Fitting a minibinder to an F420-dependent oxidoreductase from Agromyces

The binder covers a mostly helical surface of its target, a TIGR03667 family PPOX class F420-dependent oxidoreductase from Agromyces. Alanines, valines and a tryptophan give the patch a nonpolar middle, with charged residues around it. All structures and binding effects described here come from prediction, not from experiment.

Target sequence: MTDELRLSDRVRERLAREETIWLTTVNRHGTPVPTPVWFVWSDGELMLLSKPDTPKLANLARNPRTALHFNTDAEGDDVAVFTGSARIGEIGDAPEWTAYAVKYAAAIVRIGYTAERYIAEYSVPVRVEVERVRAW

Starting binder, 86 residues: SLSRSERIKQAFVDEFASLSEQELSAVLRRWLETGALDKEAVLNAKSDQEAFDLVMQVLKNVFGIEVEDLPESTKEKIRNFVANRN

Predicted structure:
Amino acid sequence: MTDELRLSDRVRERLAREETIWLTTVNRHGTPVPTPVWFVWSDGELMLLSKPDTPKLANLARNPRTALHFNTDAEGDDVAVFTGSARIGEIGDAPEWTAYAVKYAAAIVRIGYTAERYIAEYSVPVRVEVERVRAW
Amino acid sequence: SLSRSERIKQAFVDEFASLSEQELSAVLRRWLETGALDKEAVLNAKSDQEAFDLVMQVLKNVFGIEVEDLPESTKEKIRNFVANRN
């Protein structure tokens, strides 16, 4: 269990409301690979859902160190960068999926899914314990 | 005993049932903001029942939840939210 992070109101709002965060994992060659993900945030931990057998899962199984960041504005301001460690959960073992589906209800419908179908396909939970936040 | 689909649906029901009135209202307000719940339709509903049905439509379409799946206490919290929509 990590100590509680100090988060500004702006960062807390972004974690609650923003749809997309970039997850950067390190591949077998040592190359950082960013990919956009949906996520939910709770008490220093970010949970995302992945399809099975993706590069991000293979990378995290090999190296759990990861970074996440939101898009900046066009001038490179409004920065939020998070670093920490990921753990891969068991398929179908994601009690956070209801909070996830609640957050993304509009987006799930927009892409032609139900929450059940989405969770059935994006069935692998990944939980990132955030250790540091840098924001300005 | 329960299929995976039934377990997922039950988890959704259990989550909504666990929400306080304040927490459920926050979810519904977020849905109005994001468009998951049609804000104009809710505000212009001609009765509390019509507005309630709009909320249930979202629960059905997104979560597969029918009105019969929810405990009465959860339904009452939804009724309170829609009664105060103006």

The binder's first helix lies against target W97, T98 and E116, its second reaches target R17 and V102, and its fourth meets target A105 and A115. Each variant alters the template, meaning the best design so far, which is initially the starting binder.

Judged against the template, the variant with R4E and I8Y has a firmer predicted hold on the target. Binder Y8 keeps isoleucine's contacts with target W97 and E116 and also reaches I119, so the larger ring may cover this patch more fully. Binder position 4 only grazes the target as either residue. Both changes enter the template, their separate effects unknown.

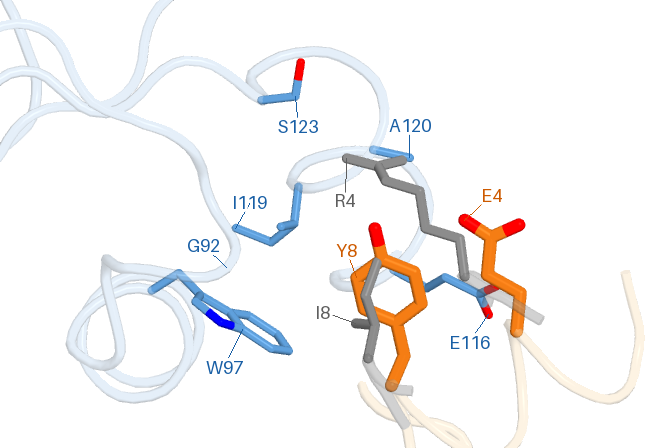
R4E and I8Y near target W97, E116 and I119, with old side chains gray, new ones orange and target residues blue. These views use one predicted model apiece and draw its polar contacts as dashes; a bond that most other predictions lack is treated as absent in the text.

The modelled affinity of the V62A and F63V variant is far lower than the template's. Binder V62 and F63 normally cover target A101, V102, A105, V109 and A115. Shrinking both probably removes too much nonpolar surface, but the variant has no reliable pose to inspect.

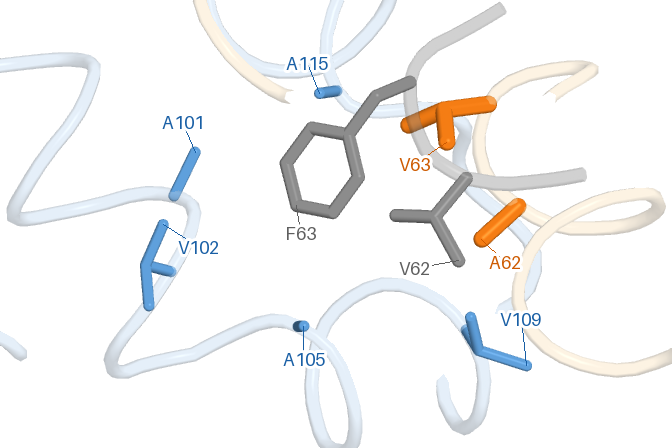
V62A and F63V with target A101, V102, A105, V109 and A115.

Relative to the template, R30K with V62I weakens the predicted interaction. Binder R30 donates hydrogen bonds to the backbone of target R17 and K103 and forms a salt bridge with target E19, whereas lysine only brushes R17. Binder I62 keeps valine's contacts, so suspicion falls on losing the branched arginine tip, which can serve several partners at once.

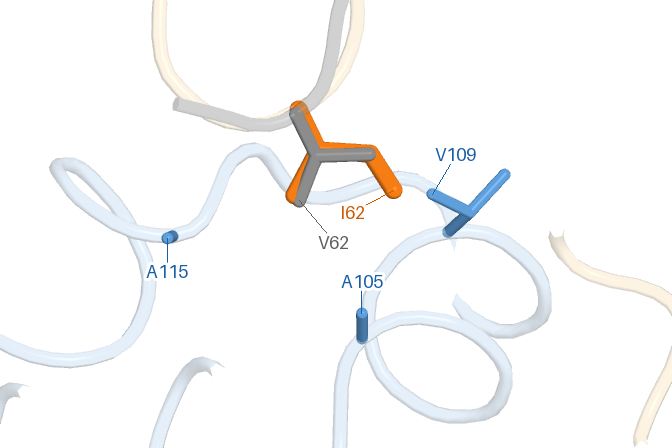
V62I beside target A105, V109 and A115.

The variant with E15R and S73E is predicted to hold the target far more firmly than the template. Binder R15, like the glutamate, hydrogen bonds to target T98 and rests on T98 and A99, while position 73 stays off the interface. These contacts do not explain the gain. Both changes are carried forward.

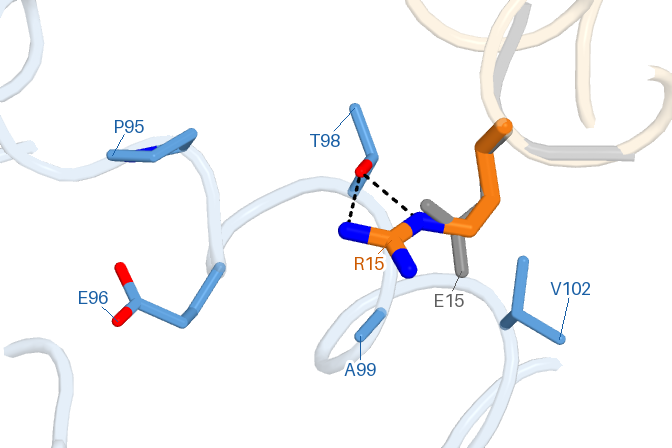
E15R near target E96, T98 and A99.

With F12A and R30S, computed affinity drops far below the template's. Binder F12 nestles among target W97, T98, A101 and A115, which alanine can hardly reach, and binder S30 keeps none of arginine's polar contacts. Either loss could matter, and the template stays.

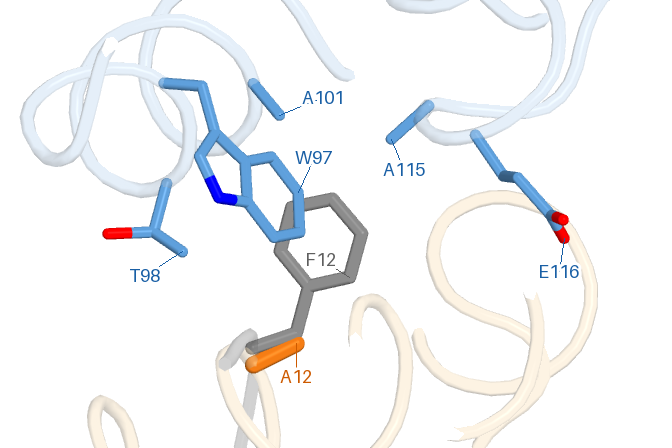
F12A with target W97, T98, A101 and A115.

Together, E4Y and N61W make the modelled interaction much weaker than the template's. Binder Y4 finds no lasting partner. Binder W61 gains target V109, but neighboring V62 loses it, and binder F63 leaves target A105. The bulky ring may be displacing existing packing.

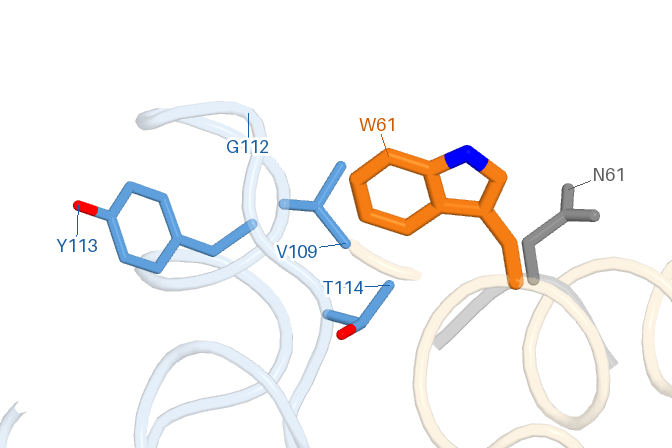
N61W near target V109, Y113 and T114.

Against the template, the R15N and F16Y variant has a far looser predicted hold. The changes shorten the binder side chain lying on target T98 and A99 and add a hydroxyl to the ring on target V102. Both could disturb nonpolar packing, although the pose is too uncertain to tell.

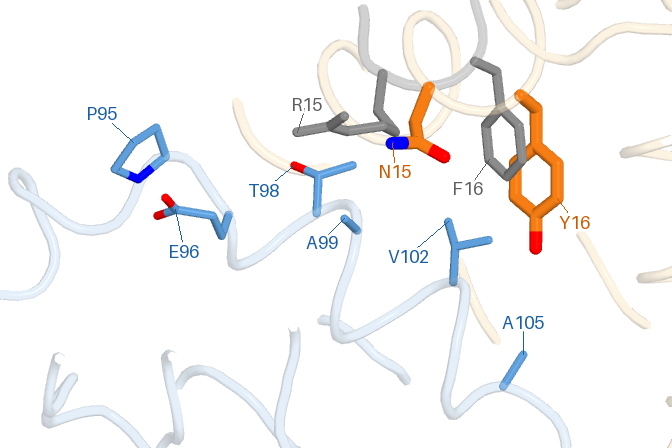
R15N and F16Y near target T98, A99 and V102.

The expected affinity of the A36V and V62L variant is lower than the template's. Binder V36 still meets target A105 and A106, and binder L62 extends its packing to target T114 and A115. However, binder W31 loses its hydrogen bond to the target V102 backbone, and binder F63 loses target A105. The added bulk may keep these neighbors from settling.

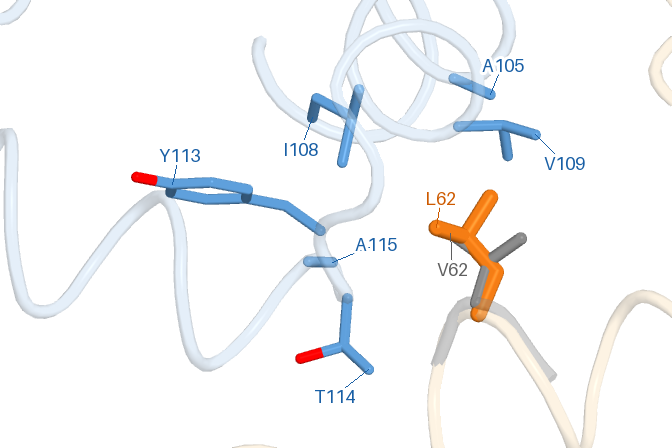
V62L among target A105, V109, T114 and A115.

Relative to the template, Y8F with R15W greatly weakens predicted binding. Binder F8 retains tyrosine's contacts and adds target A115. Binder W15 trades target A99 for V102 and loses the hydrogen bond to T98, while the salt bridge from binder R30 to target E19 disappears. The lost polar contacts may contribute, but neither change is tested alone.

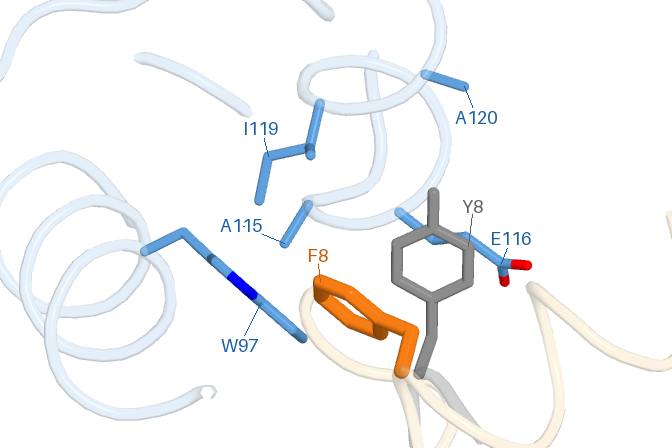
Y8F beside target W97, A115, E116 and I119.

The variant with E4L and F12N holds the target far more loosely than the template in the prediction. Binder L4 reaches target G92 and I119, and binder N12 hydrogen bonds to target T98, but the phenylalanine's packing is gone and the binder shifts. As with F12A, a small side chain seems a poor substitute for the ring.

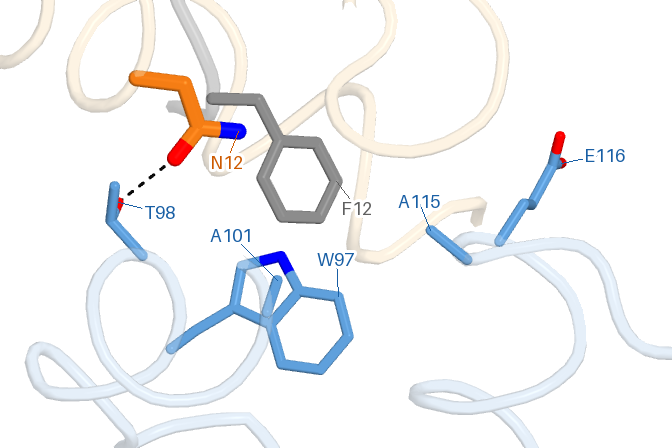
F12N with target W97, T98, A101 and A115.

With R15Y and T34D, modelled affinity is higher than the template's. Binder Y15 gives up the hydrogen bond to target T98 but spreads across T98, A99 and V102, and binder D34 settles against target A106. Binder R30 loses its salt bridge to target E19 while engaging target K103 and easing its like-charge encounter with target R17. Those two lost bonds thus appear dispensable, and cannot be the whole explanation for earlier setbacks. Both changes join the template.

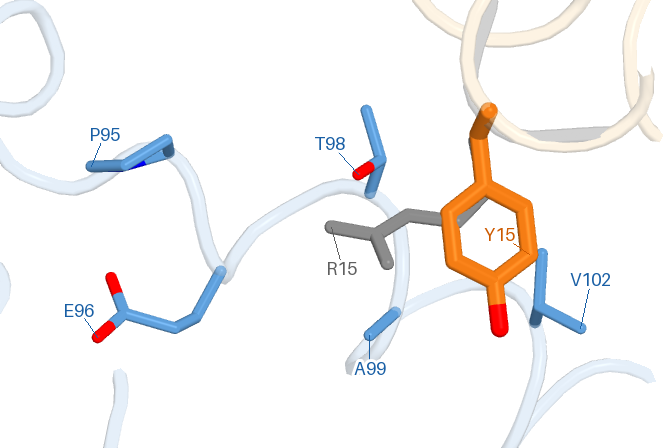
R15Y near target T98, A99 and V102.

Combining F16T and F63W makes the predicted interaction much weaker than the template's. Binder T16 no longer reaches target V102, and binder W63 misses target A105. Binder F12 moves toward V102 and away from target W97, A101 and A115, suggesting that the three phenylalanines fit the surface as a group.

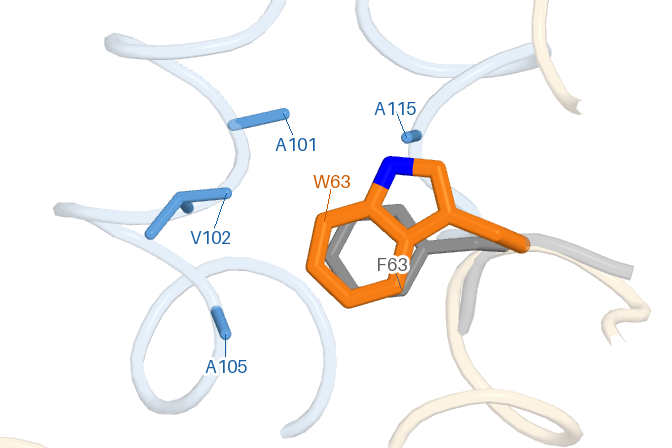
F63W with target A101, V102, A105 and A115.

Judged against the template, the F16V and R30D variant has a far looser computed hold. Binder V16 also falls short of target V102. Binder D30 forms a salt bridge with target R17 but cannot donate arginine's hydrogen bonds to the backbone of target R17 and K103. The new charge pair apparently does not offset these losses.

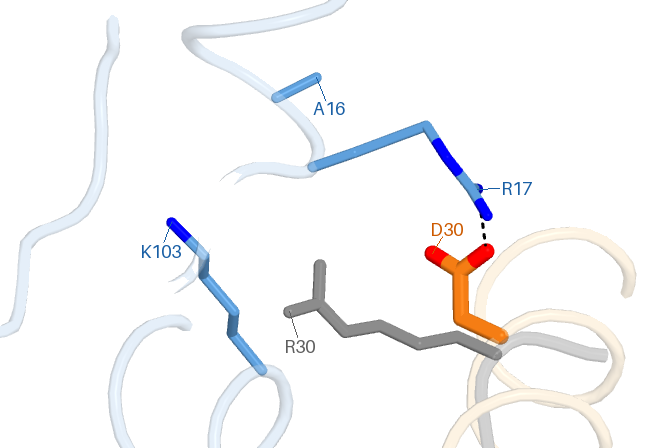
R30D near target R17 and K103.

The predicted affinity of the E33D and G35K variant is about the same as the template's. Binder D33 preserves the salt bridge with target R17, so either acid seems to serve, and binder position 35 still only skims target A106. Neither change is kept.

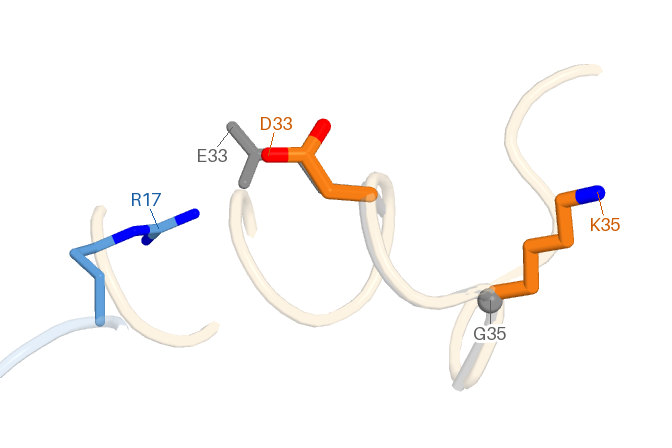
E33D and G35K with target R17.

Relative to the template, V42I with N86Q leaves the modelled interaction roughly unchanged. Both are conservative changes at binder positions with no lasting target contact, which fits the result. The template stays.

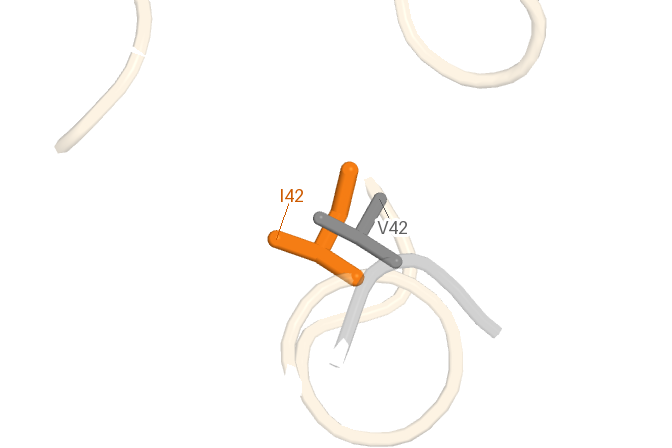
V42I, with no target residue close enough to draw.

The variant with S5V and Y15F has a far looser predicted hold than the template. Binder S5 hydrogen bonds to target E116, which valine's side chain cannot do. Binder F15 covers target T98, A99 and V102 just as tyrosine does. The serine's bond is the visible loss, though the missing tyrosine hydroxyl could also matter.

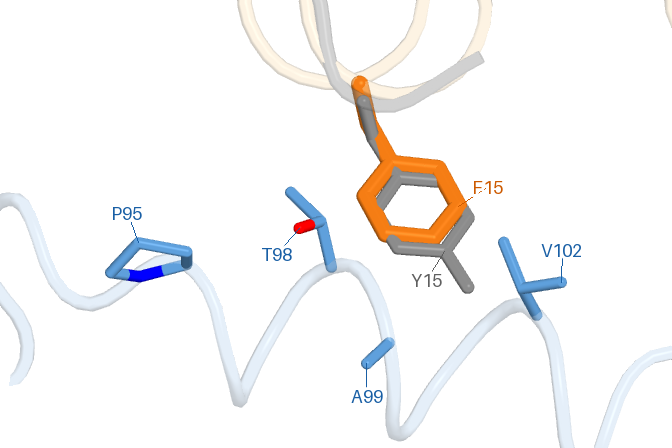
Y15F near target T98, A99 and V102.

The best design carries R4E, I8Y, E15Y (by way of arginine), T34D and S73E. Its interface is confidently modelled, and it is predicted to bind far better than the starting binder.

Final binder: SLSESERYKQAFVDYFASLSEQELSAVLRRWLEDGALDKEAVLNAKSDQEAFDLVMQVLKNVFGIEVEDLPEETKEKIRNFVANRN

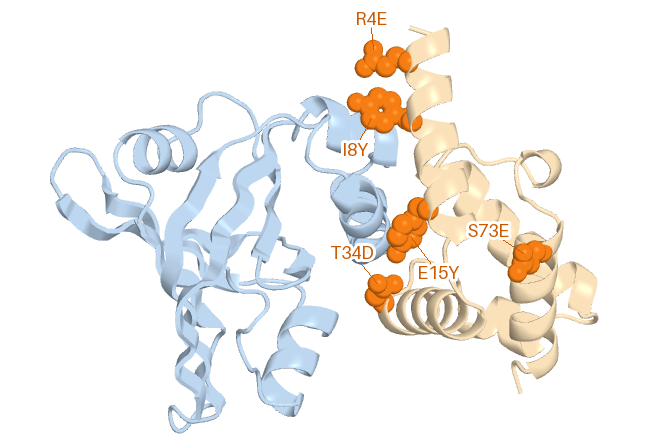
The final complex, with the target pale blue, the binder pale orange and side chains that differ from the start as orange spheres.

For this target, the predictions favor an aromatic center: binder F12 among target W97, T98, A101 and A115, with binder F16, W31 and F63 around target V102. Tyrosines at binder positions 8 and 15 extend this cover toward target I119 and A99. Compact side chains, binder A36 and V62, appear to suit the area around target A105. At the rim, the favored polar groups are binder S5 for target E116, binder R30 for the backbone of target R17 and K103, and an acid at binder position 33 for the R17 side chain.

Because changes come in pairs, these preferences remain inferences. The predictions argue against shrinking the central phenylalanines, replacing binder R30, adding bulk at binder positions 61 to 63, or removing the hydroxyls of binder S5 and Y15 together. Above all, they disfavor gaining a new contact at the cost of the packing around it.